Interface mutations in a minibinder against an Arm DNA-binding domain-containing protein

Target sequence: MALSDTKLRGLYGKPYSGPAEITEGDGLSVRITPAGTITFQYRYRWNGKPVRLTVGRYPSTSLKYARVIVGEMRALYM

Starting binder sequence: DDDDDYIDVSAEEFLAMKREARRLARRAVARLGSSPSSAESRRLYRRELRKFFREAMDETHERVEAEKRRRR

The target is a gammaproteobacterial Arm DNA-binding domain-containing protein, or one domain of it. Its site has two parts: strands that offer a backbone edge from Pro50 to Thr54, with Tyr44 and Trp46 nearby, and a largely hydrophobic helical face bearing Ile69, Met73, Leu76 and Tyr77. The 72-residue binder pairs its short strand, Ile7 to Val9, with that edge. Its first helix sets Phe14 against target Leu53, Ile69 and Met73, and its second runs across target Leu76 and Tyr77 toward Trp46 and Lys49.

All structures and binding changes described here are computed, not measured. Each variant is made from and compared with the incumbent, the best design so far, which is initially the starting design.

(1) D3S+R54S: probably a far worse binder, as predicted. Binder position 3 only grazes target Arg52 with either residue. Binder Arg54 lies against target Tyr77 and hydrogen bonds to its backbone, whereas serine does neither and contacts target Trp46 instead. Binder Phe53 also parts from Tyr77. Losing arginine's reach is a plausible cause, although the mutations are not separated.

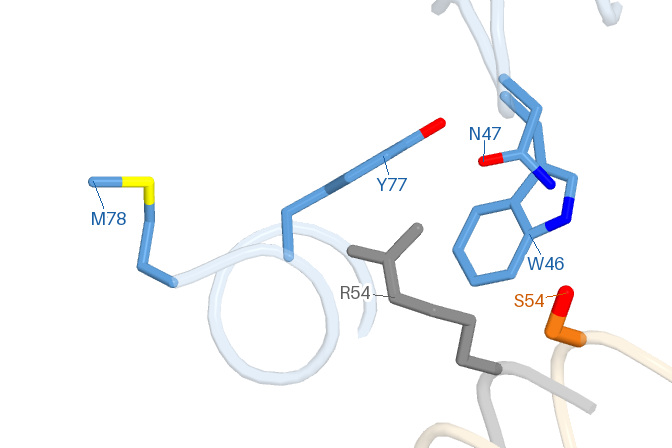
R54S near target Trp46, Asn47, Tyr77 and Met78, with the old side chain gray, the new one orange and target residues blue. Dashes in these pictures mark polar contacts in a single prediction; the text follows the consensus of the predictions, so the two can differ.

(2) Judged against the incumbent, D5R+R54S is predicted to confer diminished binding. Binder position 5 remains at the fringe of target Pro50. Binder Ser54 scarcely reaches target Tyr77, and binder Ala11 loses its backbone hydrogen bond to target Thr54. A second decline involving R54S suggests that the arginine matters.

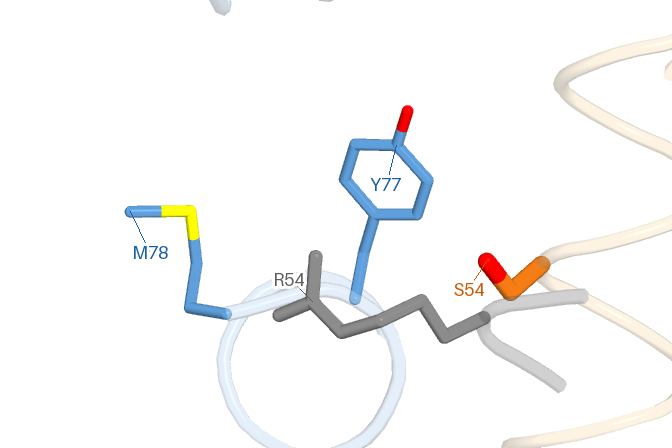
R54S beside target Tyr77 and Met78.

(3) With K18R+R54F in place, predicted binding falls. Binder Arg18 keeps the salt bridge to target Glu72. Binder Phe54 still rests on target Tyr77, but its ring has no donor for the hydrogen bond that arginine makes to the backbone there. Bulk alone appears not to replace Arg54.

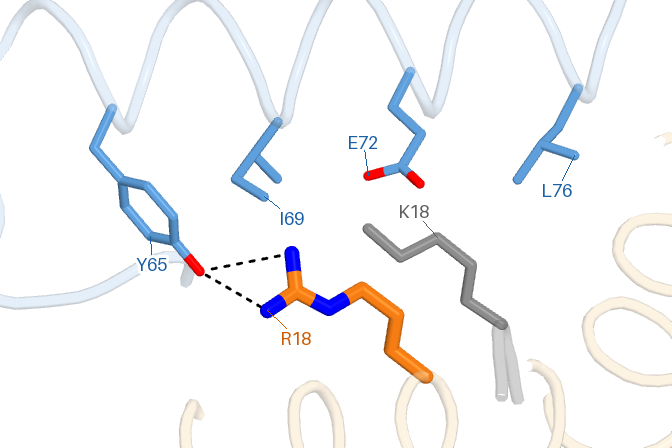
K18R with target Tyr65, Ile69, Glu72 and Leu76.

(4) D3T: probably a neutral change in predicted binding. Binder Asp3 has only a marginal contact with target Arg52, and threonine makes no lasting one. This loop position seems to contribute little, and the mutation is not retained.

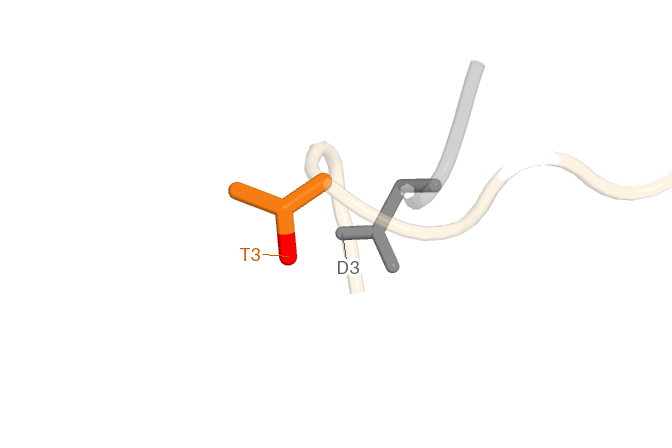
D3T, with no target residue near enough to be drawn.

(5) Relative to the incumbent, R22H+R54F is predicted to confer greatly diminished binding. Binder position 22 loses a faint contact with target Glu72. Binder Phe54 covers target Leu76 and Tyr77, again without the hydrogen bond, while binder Phe53, Asp58 and His61 all lose contacts with Tyr77. Every variant lacking Arg54 has declined, which implicates that residue without isolating it.

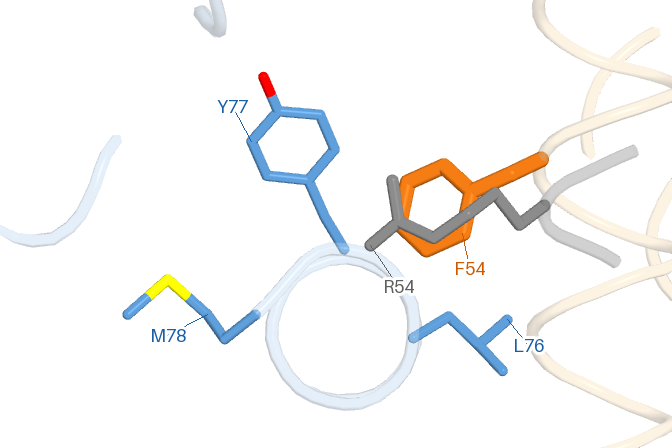
R54F with target Leu76, Tyr77 and Met78.

(6) With V9A+E65K in place, predicted binding falls sharply. The complex has no reliable modelled arrangement, so only the old contacts offer clues. Binder Val9 sits against target Leu53, and alanine would fill less of that space. Binder Glu65 forms a salt bridge with target Lys49, where lysine would bring a like charge. Either change or both could be responsible.

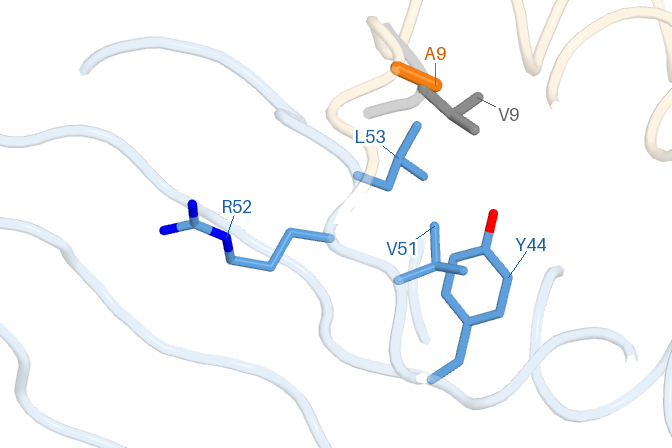
V9A with target Tyr44, Val51, Arg52 and Leu53.

(7) I7W+F53Y: by prediction, probably a much worse binder. Again the binder cannot be placed with confidence. In the incumbent, its Ile7 fits among target Trp46, Lys49 and Val51, and its Phe53 among target Met73, Leu76 and Tyr77. Tryptophan may crowd the paired strands, and tyrosine may push a hydroxyl into nonpolar surroundings, but neither is tested alone.

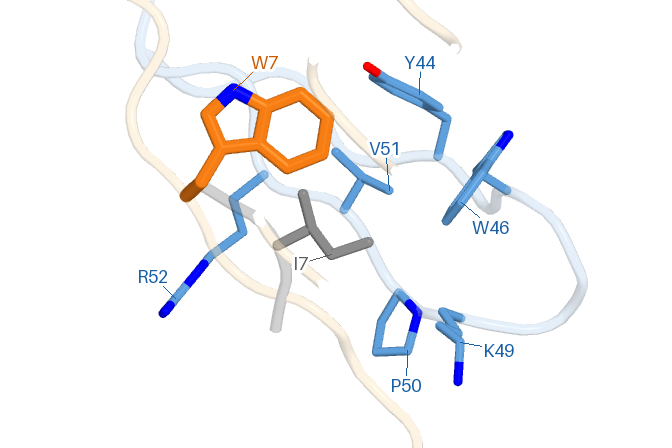
I7W laid onto the earlier design's pose, with target Tyr44, Trp46 and Lys49 to Arg52.

(8) Judged against the incumbent, F14D+H61Y confers far weaker predicted binding. No dependable pose emerges. Aspartate at binder position 14 would put a charge on the hydrophobic patch of target Leu53, Ile69 and Met73, which is generally costly. Binder His61 hydrogen bonds to target Tyr44 within a cluster of aromatic rings, where the larger tyrosine may not fit.

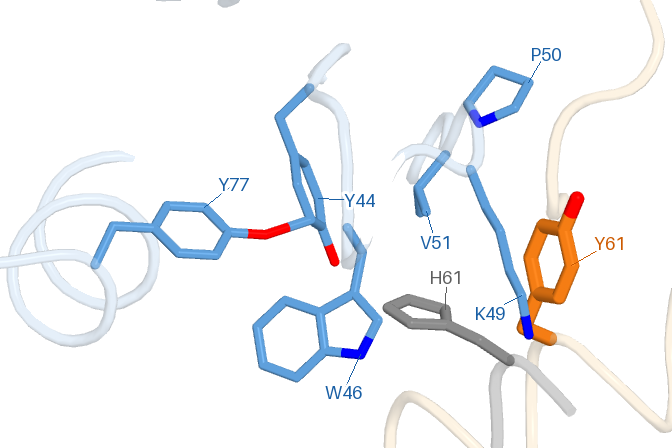
H61Y with target residues including Tyr44, Trp46, Val51 and Tyr77.

(9) With H61Q alone in place, predicted binding falls steeply. Binder His61 nestles among target Tyr44, Trp46 and Tyr77 and hydrogen bonds to Tyr44. Glutamine exchanges all of this for a hydrogen bond to target Asn47, and binder Ile7 and Phe53 lose contacts as well. This single mutation suggests that the site favors a compact ring able both to pack and to hydrogen bond.

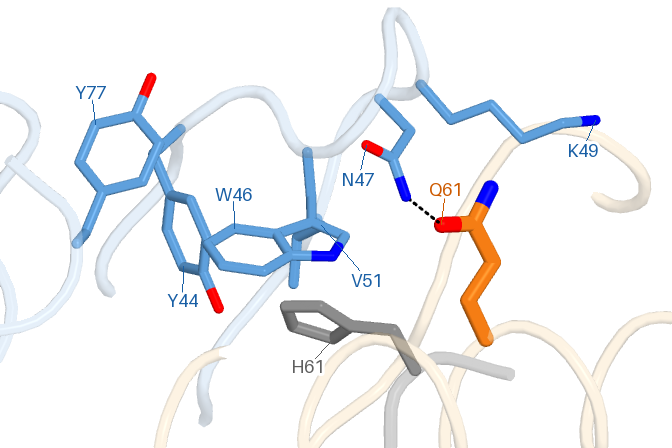
H61Q with target residues including Tyr44, Trp46, Asn47 and Tyr77.

(10) D5M+K18I: probably neutral for predicted binding. The strand pairing nevertheless slips by two residues. Binder Met5 takes over the backbone hydrogen bonds to target Pro50 and Arg52 and the packing against Trp46 and Val51, while binder Ile7 moves along to target Leu53 and Thr54. Binder Ile18 touches target Glu72 but cannot form a salt bridge. Gains and losses may cancel, and the incumbent stands.

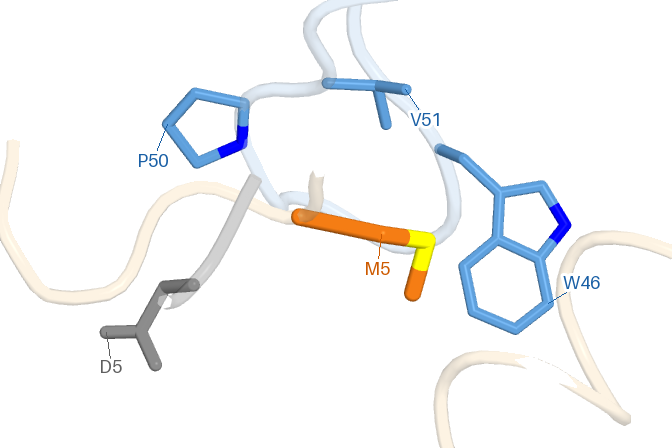
D5M, with the old binder laid onto the new pose, near target Trp46, Pro50 and Val51.

(11) Compared with the incumbent, D8E confers essentially no change in predicted binding. Binder Glu8 preserves the salt bridge to target Arg52 and adds a hydrogen bond to target Thr54. The extra bond brings no evident benefit, perhaps because a longer, more flexible side chain must be held still to make it.

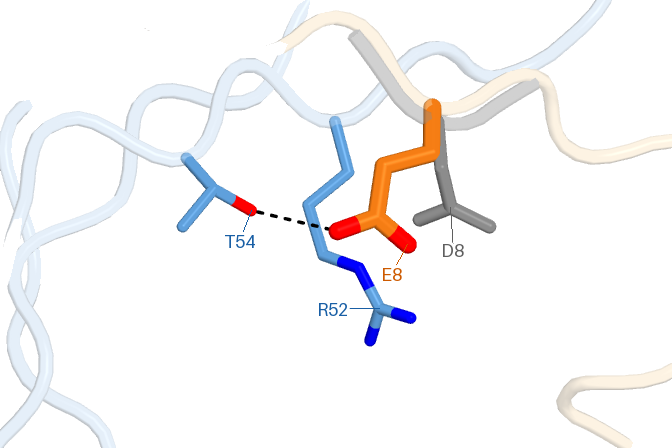
D8E beside target Arg52 and Thr54.

(12) With D5K+E65L in place, predicted binding rises, and this variant becomes the incumbent. Binder Lys5, like the aspartate before it, only brushes target Pro50. Binder Leu65 gives up the salt bridge to target Lys49 but stays against that residue, possibly suiting its aliphatic stem. Binder Phe53, Asp58 and His61 lose contacts with target Tyr77, so those losses need not be harmful in themselves. The contacts do not explain the gain, and neither mutation can be credited alone.

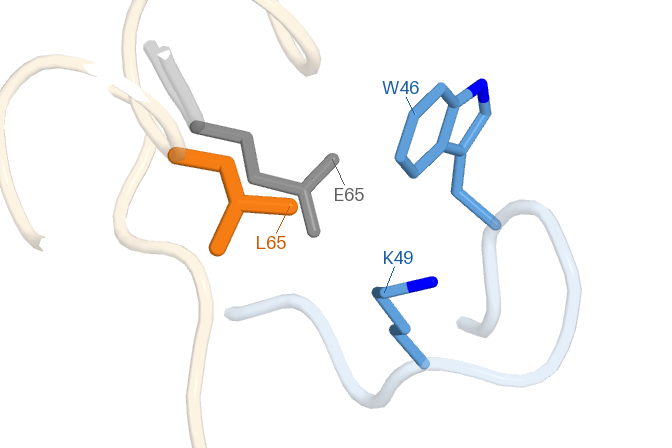
E65L beside target Trp46 and Lys49.

(13) I7A+D58E: probably a worse binder than the new incumbent, as modelled. Binder Ala7 keeps the backbone hydrogen bonds to target Pro50 and Arg52 but loses isoleucine's packing against target Trp46, Lys49 and Val51. Binder Glu58 touches Trp46 without the hydrogen bond that aspartate makes. Both mutations loosen the fit around this tryptophan, and either may account for the decline.

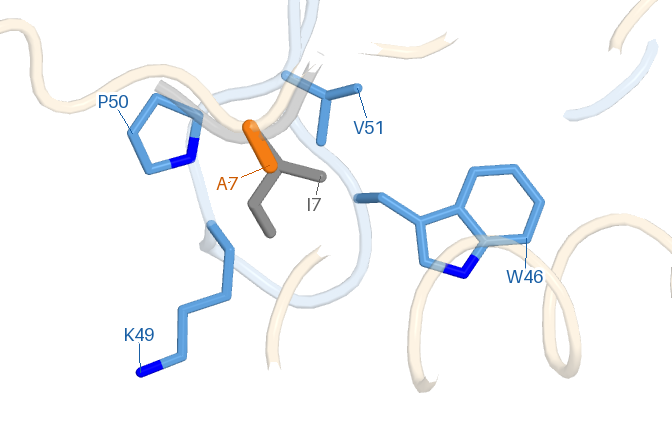
I7A with target Trp46, Lys49, Pro50 and Val51.

(14) Judged against the incumbent, A11L is predicted to confer improved binding. Binder Leu11 keeps the backbone hydrogen bond to target Thr54 and extends to target Val55 and Ile69, which the incumbent's alanine does not engage. Binder Phe53, Asp58 and His61 also regain their contacts with target Tyr77. The larger side chain probably fills a hydrophobic gap between the target's strand and helix. A11L is carried forward with D5K+E65L.

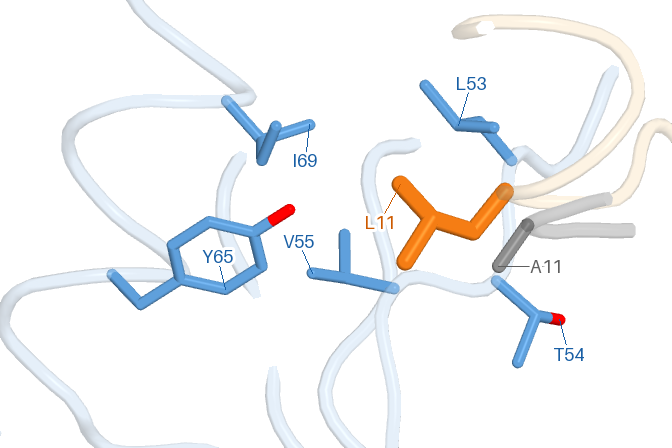
A11L with target Leu53, Thr54, Val55, Tyr65 and Ile69.

(15) With V9I+E62T in place, predicted binding stays level. Binder Ile9 reproduces valine's backbone pairing with target Arg52 and Thr54 and its contact with Leu53. Binder Thr62 largely withdraws from target Trp46. Position 9 appears to accept a slightly larger branched residue, and the contact at position 62 may be dispensable. Neither mutation is kept.

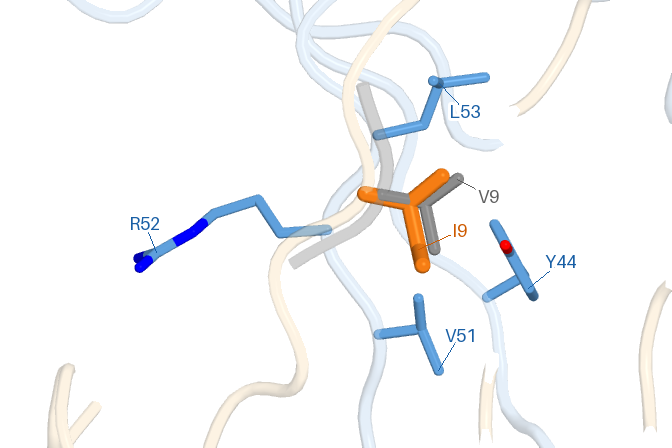
V9I with target Tyr44, Val51, Arg52 and Leu53.

(16) D8Q: probably a neutral change in computed binding. The uncharged binder Gln8 loses the salt bridge to target Arg52 and retains only a glancing contact. That bridge seems to add little, as is common where water competes for charged groups.

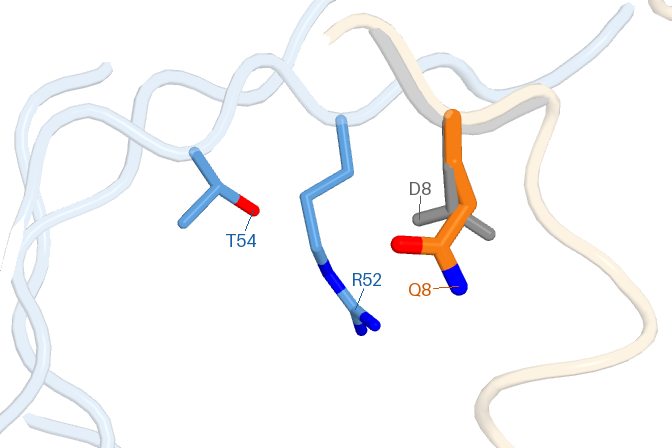
D8Q beside target Arg52 and Thr54.

(17) Relative to the incumbent, D8N+K18R confers no appreciable change in predicted binding. Binder Asn8 likewise forgoes the salt bridge to target Arg52. Binder Arg18 keeps the one to target Glu72 but drops lysine's contact with target Leu76. Both positions appear tolerant, and the incumbent is unchanged.

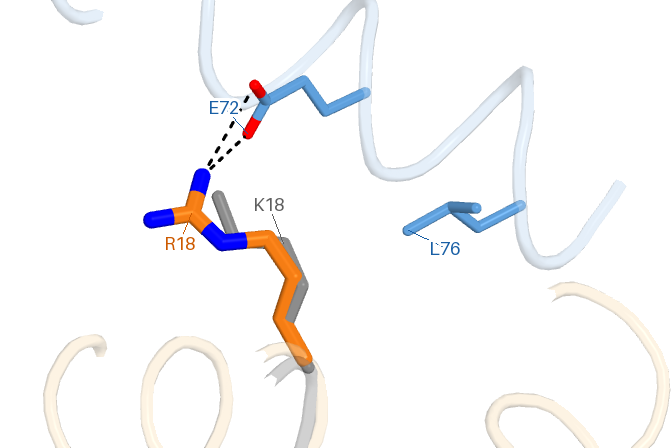
K18R beside target Glu72 and Leu76.

(18) With D1S+R50K in place, predicted binding holds steady. The binder's first residue loses a tenuous contact with target Arg31. Binder Lys50 remains against target Leu76 but lacks arginine's hydrogen bond to the backbone of target Ala75, which therefore seems unnecessary. The pair is not retained.

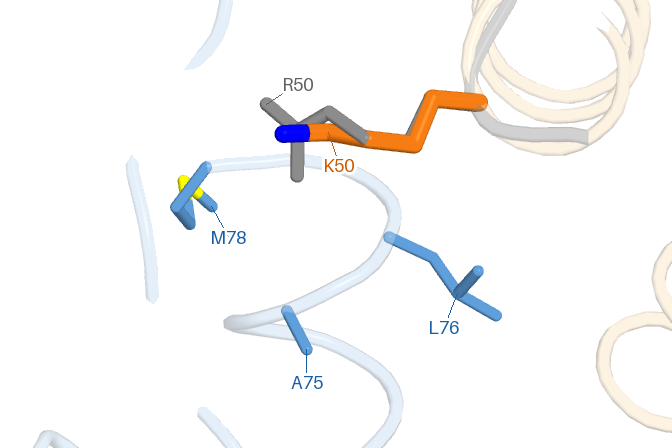
R50K with target Ala75, Leu76 and Met78.

(19) K18R: probably neutral on its own for predicted binding. Binder Arg18 lies along target Glu72 and maintains the salt bridge, while the contact with target Leu76 disappears. Either basic residue seems to serve. This points to R54F as the likelier cause of the decline in variant 3, although that variant has a different background.

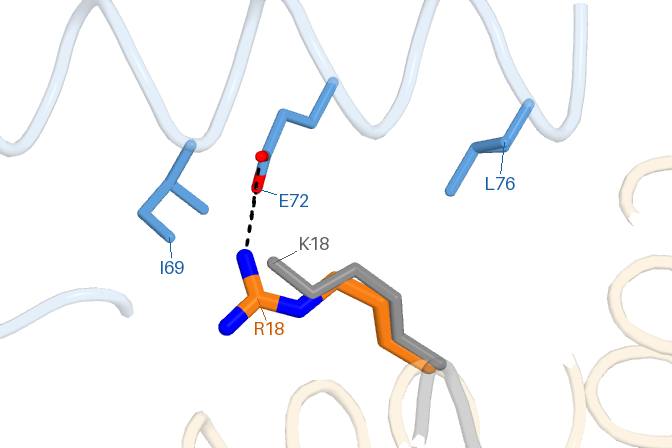
K18R with target Ile69, Glu72 and Leu76.

The best design overall is variant 14, which carries D5K+A11L+E65L. It is predicted to bind far better than the starting design, and its interface is modelled with confidence.

Final binder sequence: DDDDKYIDVSLEEFLAMKREARRLARRAVARLGSSPSSAESRRLYRRELRKFFREAMDETHERVLAEKRRRR

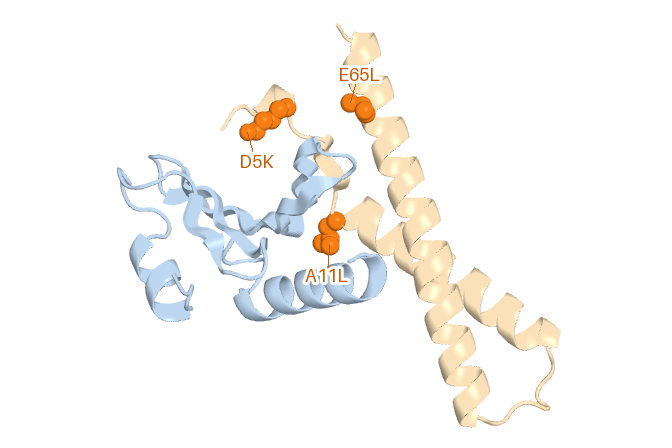
The whole final complex, with the target pale blue, the binder pale orange and the side chains that differ from the start as orange spheres.

The predictions favor a binder that pairs a strand with target Pro50 to Thr54 and supports that pairing with hydrophobic side chains of suitable size. Isoleucine suits binder position 7, and valine or isoleucine suits position 9. Leucine at position 11, reaching target Val55 and Ile69, is the only improvement traced to a single mutation. Binder Phe14 and Phe53 cover the adjoining hydrophobic surface around target Met73.

On the binder's second helix, the predictions favor residues that combine packing with a hydrogen bond: histidine at position 61 among target Tyr44, Trp46 and Tyr77, and, on less direct evidence, arginine at position 54 against target Tyr77. Binder Asp58 adds hydrogen bonds to the same aromatic cluster. Leucine at binder position 65 and lysine at position 5 are favored as a pair, for reasons that remain unclear. Binder positions 8, 18, 50 and 62 tolerate some substitution, and the salt bridge to target Arg52 from position 8 appears optional.

The clearest changes to avoid are replacing binder His61 with glutamine and replacing binder Arg54 with serine or phenylalanine. Alanine at binder position 7 or 9, tryptophan at 7, aspartate at 14, tyrosine at 53 or 61, glutamate at 58 and lysine at 65 also accompany weaker predicted binding, although each appears only alongside another mutation. Overall, well-fitted packing and a few well-placed hydrogen bonds seem to count for more at this site than salt bridges do.